Substitutions in a nanobody against a bacterial thioredoxin-like protein

The target is a thioredoxin-like fold domain-containing protein from bacteria.

Target sequence: MIIKVVGTGCARCAEAENIVTTAVRETGGTATVEKVTDLKEMMLLGIMSTPAVVIDGRVMCAGRVPSGREAREWVAGGAAP

Starting nanobody, numbered sequentially along the chain: DVQLVESGGGLVQPGGSLRLSCAASGFISDDYVIGWFRQAPGKEREFIGAIEYRSGSAYYAVSEKGRFTISRDNSKNTLYLQMNSLRPEDTAVYYCAAVELVRRGGQPEFNFYWGQGTLVTVSS

A model of the two together, with the target as the first chain:
Amino acid sequence: MIIKVVGTGCARCAEAENIVTTAVRETGGTATVEKVTDLKEMMLLGIMSTPAVVIDGRVMCAGRVPSGREAREWVAGGAAP
Amino acid sequence: DVQLVESGGGLVQPGGSLRLSCAASGFISDDYVIGWFRQAPGKEREFIGAIEYRSGSAYYAVSEKGRFTISRDNSKNTLYLQMNSLRPEDTAVYYCAAVELVRRGGQPEFNFYWGQGTLVTVSS
């Protein structure tokens, strides 16, 4: 499982990254969390608002910070957005 | 202020061609990517392709099968989408969109811009 956190590292983007990283730790998963700041990759992923979370190529949220609960659900169950 | 204005949409028969234009202005850096999305009725917005302003390199969605070509004019202020071999499933609102990296007080920020869209209808 590869989780991409898309953004520039602003406060909201950093919060999103922290929430996702915490969710991976809390579920005991082996997911890899990557930061995406490249404009080309961002547009290729179809992201036009940040922060965004993409799991295995599927956009889970964009333009908002995920909740801790939904992040844990995504990591544990691979639930759709 | 960045402005993106699409034009060239309309009704076209299957198998036909159409060229869309996007007039772009107001970027404060050359650190941006500009491209095309579309949204068919009842479907999610779909990336088509984009061009990196500085390099002029175009790239396309993985699903794109070579019927669409992105280019720009000599001034680099107008983006084109050439659509060939059009099919009814290409019917959608086509949007010009951009993402710009801007530094405000030394902090990087992404600014996102959308045009208002131009309708393309492919029908007999």

All structures and binding effects here are computed, not measured, and may be mistaken.

Round 1 puts phenylalanine in place of the binder's Tyr32, which grazes target Leu39, and aspartate in place of Tyr59, which rests against target Lys40. Predicted binding is unchanged, so the starting design remains the reference. Phe32 stays peripheral, while Asp59 forms a salt bridge with Lys40 and touches target Leu44. The charge pairing may simply offset the missing ring.

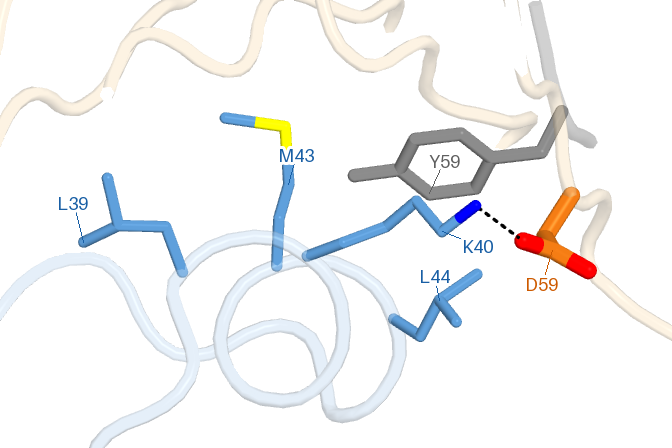
Aspartate (orange) in place of Tyr59 (gray), with target Leu39, Lys40, Mε43 and Leu44 (blue). Throughout, dashed lines are the polar contacts of just the one model drawn; the description keeps to bonds found in a majority of the models.

Round 2 tries leucine in place of both Tyr32, at the edge of target Leu39, and Ile34, which has no steady contact. The prediction holds level. Neither leucine engages the target further, and a new contact between binder Val99 and target Met43 apparently adds little.

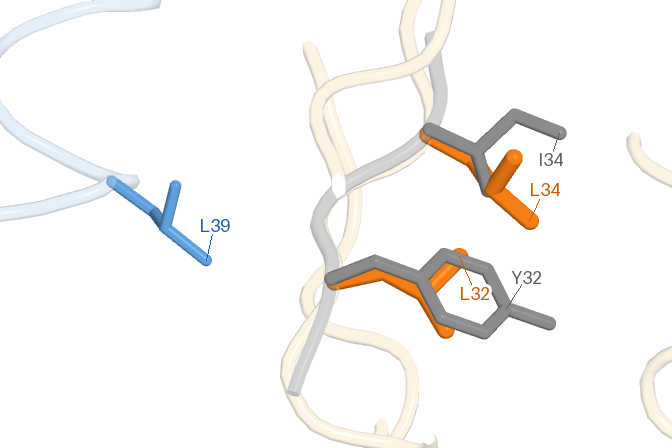
Leucines in place of Tyr32 and Ile34, with target Leu39.

Round 3 places tyrosine in place of Asp31, which brushes target Leu39, and histidine in place of Pro108, whose backbone hydrogen-bonds to target Thr8. Neither gain nor loss is predicted. Both contacts persist, probably because neither depends much on the side chain.

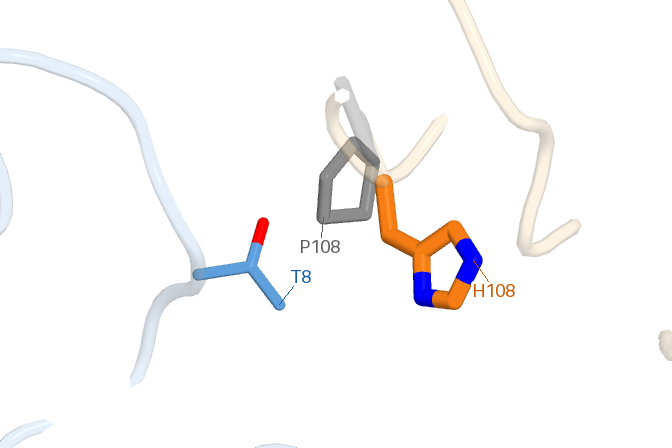
Histidine in place of Pro108, with target Thr8.

Round 4 has valine in place of Gly35, lightly touching target Met43, and glutamine in place of Pro108, the backbone partner of target Thr8. The result is a predicted loss. The complex cannot be modelled reliably, so contacts offer no explanation, though valine might crowd a space that suits glycine.

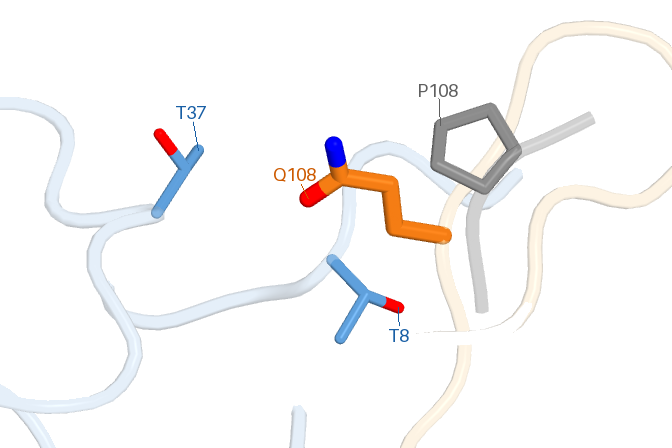
Glutamine in place of Pro108, with target Thr8 and Thr37.

Round 5 combines leucine in place of Tyr32, beside target Leu39, with arginine in place of Phe110, which covers target Gly7, Thr8, Thr37, Leu39 and Met42. A loss is predicted, with no dependable binding geometry. Since Leu32 is tolerated in round 2, suspicion falls on arginine's charge in a partly nonpolar site.

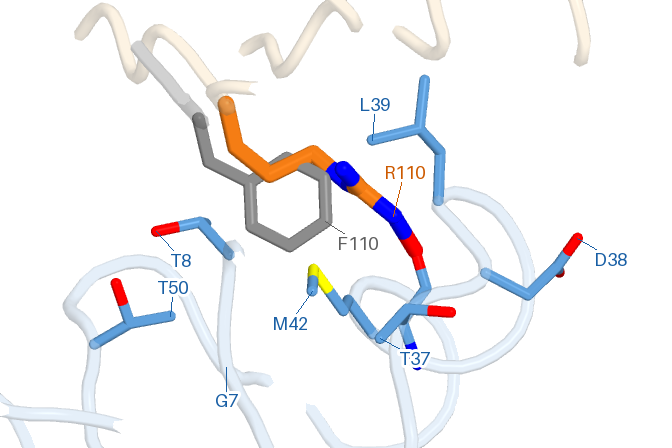
Arginine in place of Phe110, with target residues including Thr8, Leu39 and Met42.

Round 6 uses aspartate in place of Tyr59, against target Lys40, and serine in place of Phe110, on the patch around target Leu39 and Met42. Predicted binding stays about the same. The salt bridge to Lys40 returns, and Ser110 trades the ring's packing for a hydrogen bond to target Thr50. The ring seems dispensable, at least in this pairing.

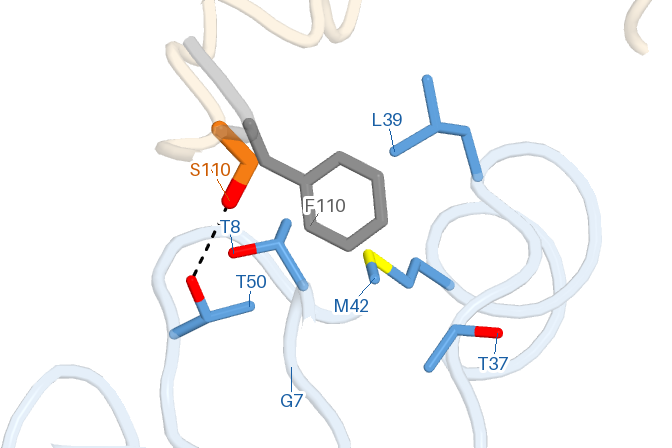
Serine in place of Phe110, with target residues including Leu39, Met42 and Thr50.

Round 7 again has aspartate in place of Tyr59, by target Lys40. It adds aspartate in place of Ala97 and glycine in place of Ala98, both bordering target Met43 and Met48, and tyrosine in place of Phe112, which contacts target Met42, Met48 and Ser49. Together they give a predicted loss and no trustworthy structure. A carboxylate among methionines is a plausible cause, but is not tested alone.

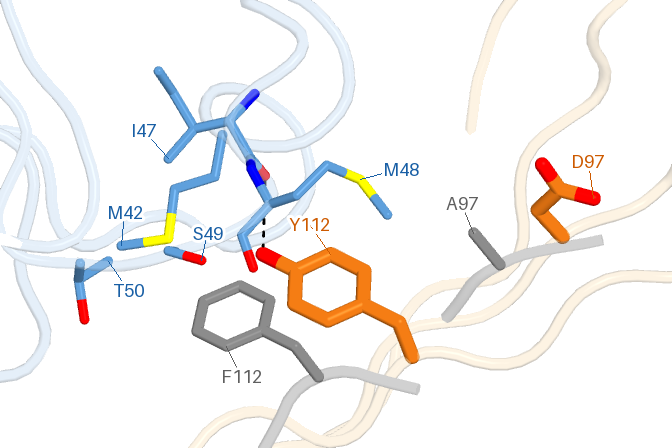
Tyrosine in place of Phe112 and aspartate in place of Ala97, with target residues including Met42 and Met48.

Round 8 puts methionine in place of Ile34, which lacks a steady contact, and isoleucine in place of Val99, which touches target Leu39. The predicted gain is large, and this design becomes the reference. Ile99 reaches target Leu39, Met42, Met43 and Met48, binder Ala97 settles against Met48, and Met34 only skims Met43. Fuller hydrophobic packing by Ile99 is the likely reason, although Met34 may contribute.

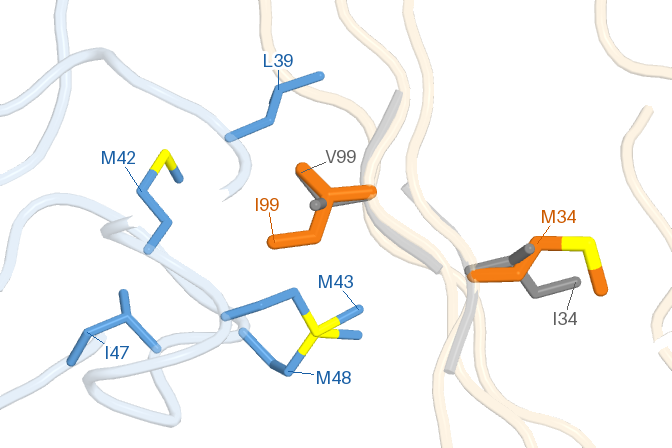
Isoleucine in place of Val99 and methionine in place of Ile34, with target Leu39, Met42, Met43, Ile47 and Met48.

Round 9 introduces glutamate in place of Asp31, near target Leu39, and proline in place of Phe110, which spans the patch from target Thr8 to Met42. It also has tryptophan in place of Tyr53 and glutamine in place of Glu109, neither previously in steady contact. A predicted gain follows, and all four carry forward into the reference. Gln109 hydrogen-bonds to the backbone of target Gly9, while Pro110 retains only Met42. Binder Val33 and Glu52 now meet target Lys40, and binder Tyr59 hydrogen-bonds to its backbone. The binder may sit more favorably overall, but no single substitution can be credited.

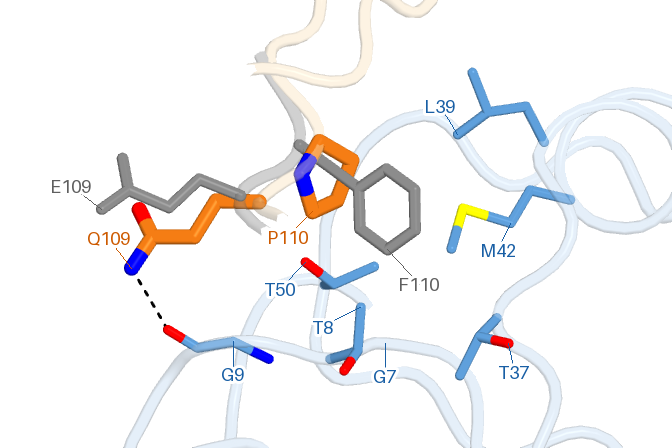
Proline in place of Phe110 and glutamine in place of Glu109, with target residues including Thr8, Gly9 and Met42.

Round 10 tests arginine in place of Tyr32, by target Leu39, and phenylalanine in place of Tyr59, which contacts target Lys40 and Leu44. Glycine goes in place of both Pro108, grazing target Thr8 and Gly9, and Pro110, on target Met42. This set brings a predicted loss. Both glycine backbones bond to Thr8, but the hydrogen bonds to the Lys40 and Gly9 backbones disappear, and binder Ile99 leaves Met42. The missing hydroxyl and a floppier loop could each be costly.

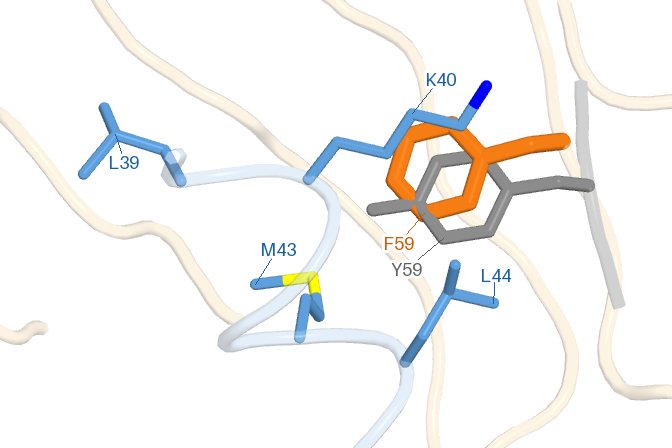
Phenylalanine in place of Tyr59, with target Leu39, Lys40, Met43 and Leu44.

Round 11 has threonine in place of Tyr59, the partner of target Lys40 and Leu44, and phenylalanine in place of Tyr113, which skims target Met48. The prediction is a loss. Phe113 remains marginal, while Thr59 touches Lys40 but lacks the backbone hydrogen bond and the Leu44 contact. Packing on the target's methionines also thins. Threonine is probably too short to stand in for tyrosine.

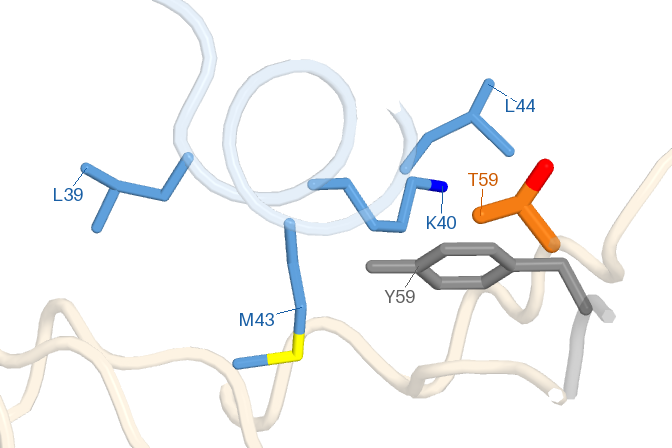
Threonine in place of Tyr59, with target Leu39, Lys40, Met43 and Leu44.

Round 12 revisits those contacts with tryptophan in place of Tyr59 and asparagine in place of Tyr113. A large predicted loss results, and the binder's placement becomes uncertain. Tryptophan may fit poorly beside target Lys40, or Asn113 may unsettle its own loop, but there are no reliable contacts to judge by.

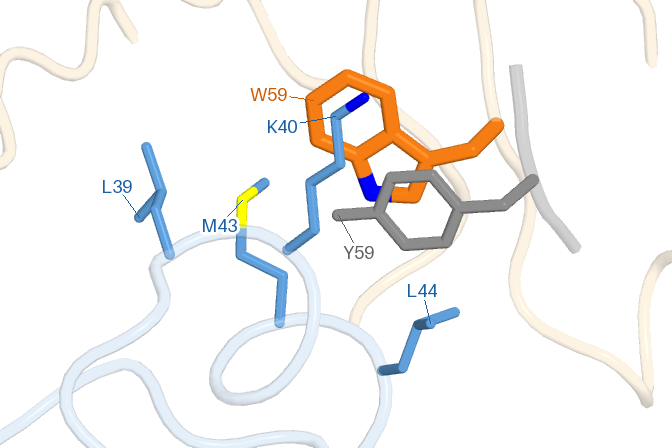
Tryptophan in place of Tyr59, with target Leu39, Lys40, Met43 and Leu44.

Round 13 puts aspartate in place of Glu52, against target Lys40, and glutamate in place of Gln107, just reaching target Gly9. Predicted binding hardly moves, and the reference stands. Asp52 still meets Lys40, and Glu107 lies against Gly9 and hydrogen-bonds to target Thr8. That bond may do little more than replace one with water.

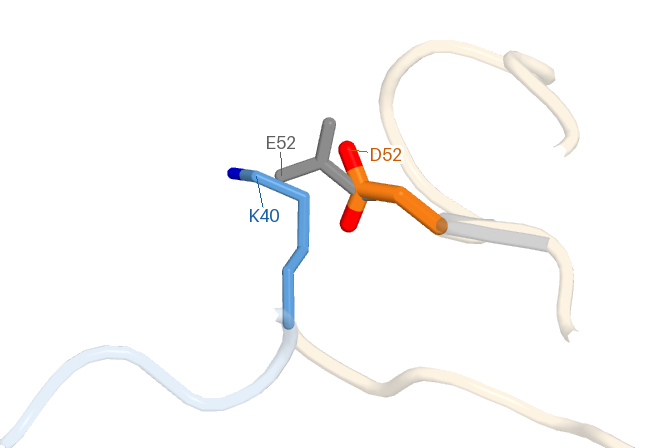
Aspartate in place of Glu52, with target Lys40.

Round 14 tries proline in place of Ala58 and alanine in place of Asn111, neither of which steadily touches the target. The pair yields a predicted gain and becomes the reference. The new residues make no steady contact either, so their contacts do not explain the result. Proline might stiffen the backbone next to binder Tyr59, but that is conjecture.

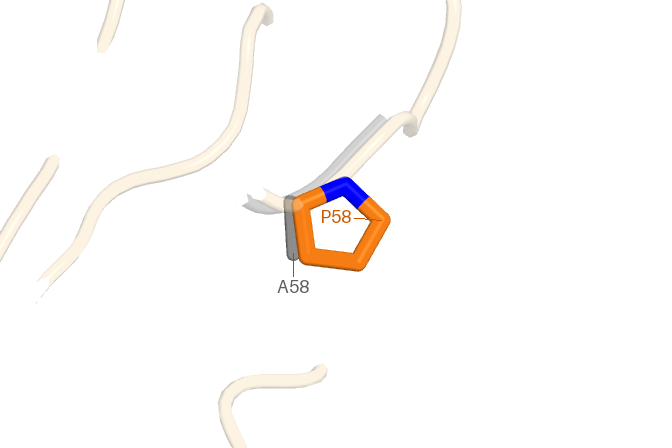
Proline in place of Ala58, with no target residue close enough to draw.

Round 15 uses tyrosine in place of Ala97, nestled against target Met48, and phenylalanine in place of Tyr113, at that methionine's edge. The predicted loss is large. Tyr97 contacts target Met43 and Met48 and hydrogen-bonds to the backbone of target Ile47, yet binder Phe37, Ile99 and Phe113 lose touch with Met48. The bulky ring at 97 probably displaces better packing than it supplies.

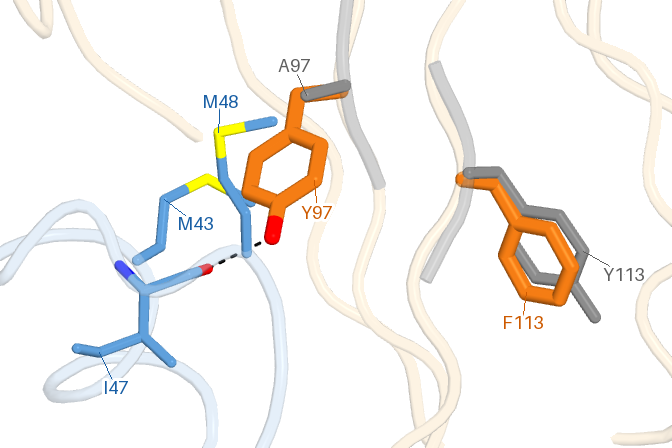
Tyrosine in place of Ala97 and phenylalanine in place of Tyr113, with target Met43, Ile47 and Met48.

Round 16 has valine in place of Tyr32, on the fringe of target Leu39, and lysine in place of Arg54, which has no regular partner. The prediction is essentially flat, and neither is kept. Neither new residue makes a steady contact, consistent with both lying outside the main interface.

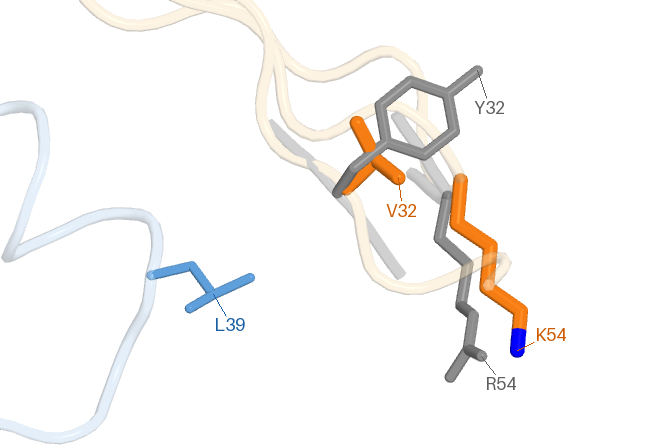
Valine in place of Tyr32 and lysine in place of Arg54, with target Leu39.

Round 17 puts tryptophan in place of Val33, which sits against target Leu39, Lys40 and Met43, and methionine in place of Ala50, which grazes Met43. A large loss is predicted. Trp33 gives up Met43, while Met50 reaches it along with target Lys40 and Leu44. Binder Glu52 loses its salt bridge to Lys40, and binder Tyr59 its hydrogen bond. The added bulk appears to disrupt these polar contacts.

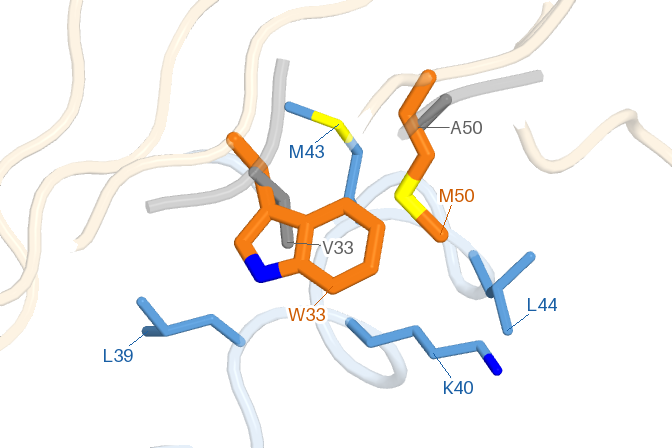
Tryptophan in place of Val33 and methionine in place of Ala50, with target Leu39, Lys40, Met43 and Leu44.

The best design is the reference from round 14, a large predicted gain over the start with a confidently modelled interface. It carries Glu31, Met34, Trp53, Pro58, Ile99, Gln109, Pro110 and Ala111.

Final sequence: DVQLVESGGGLVQPGGSLRLSCAASGFISDEYVMGWFRQAPGKEREFIGAIEWRSGSPYYAVSEKGRFTISRDNSKNTLYLQMNSLRPEDTAVYYCAAIELVRRGGQPQPAFYWGQGTLVTVSS

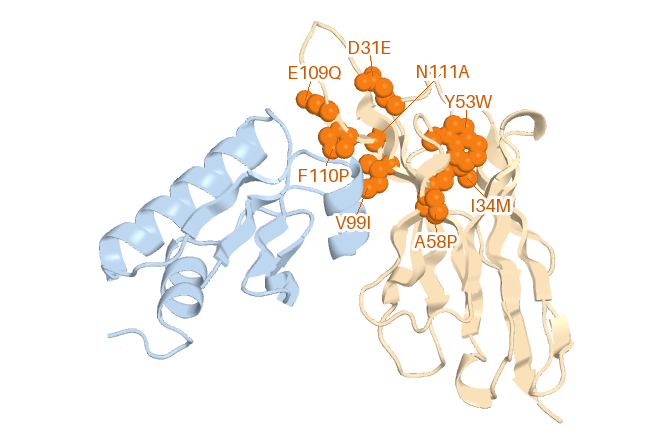
The final complex, with the target pale blue, the binder pale orange and side chains that differ from the start as orange spheres.

The predictions favor a closely fitted hydrophobic surface over target Leu39, Met42, Met43 and Leu44 on the helix and Met48 in the adjoining loop. On the binder, that means isoleucine at 99, supported by aliphatic Val33, Leu101 and Pro110 and aromatic Phe37, Phe47, Phe112 and Trp114. Around target Lys40, they favor an acidic side chain at binder position 52 and tyrosine at 59, which supplies both packing and a hydrogen bond. Aspartate at 59 is tolerated in two early designs, but every design replacing Tyr59 after that bond forms shows a predicted loss, always alongside other substitutions.

The predictions also favor keeping binder positions 33, 35, 50 and 97 small and avoiding charge beside the target's methionines, though this too is inferred from combined substitutions. Extra contacts are no guarantee of a predicted gain, particularly when they disturb the packing on target Met48 or the polar contacts with target Lys40.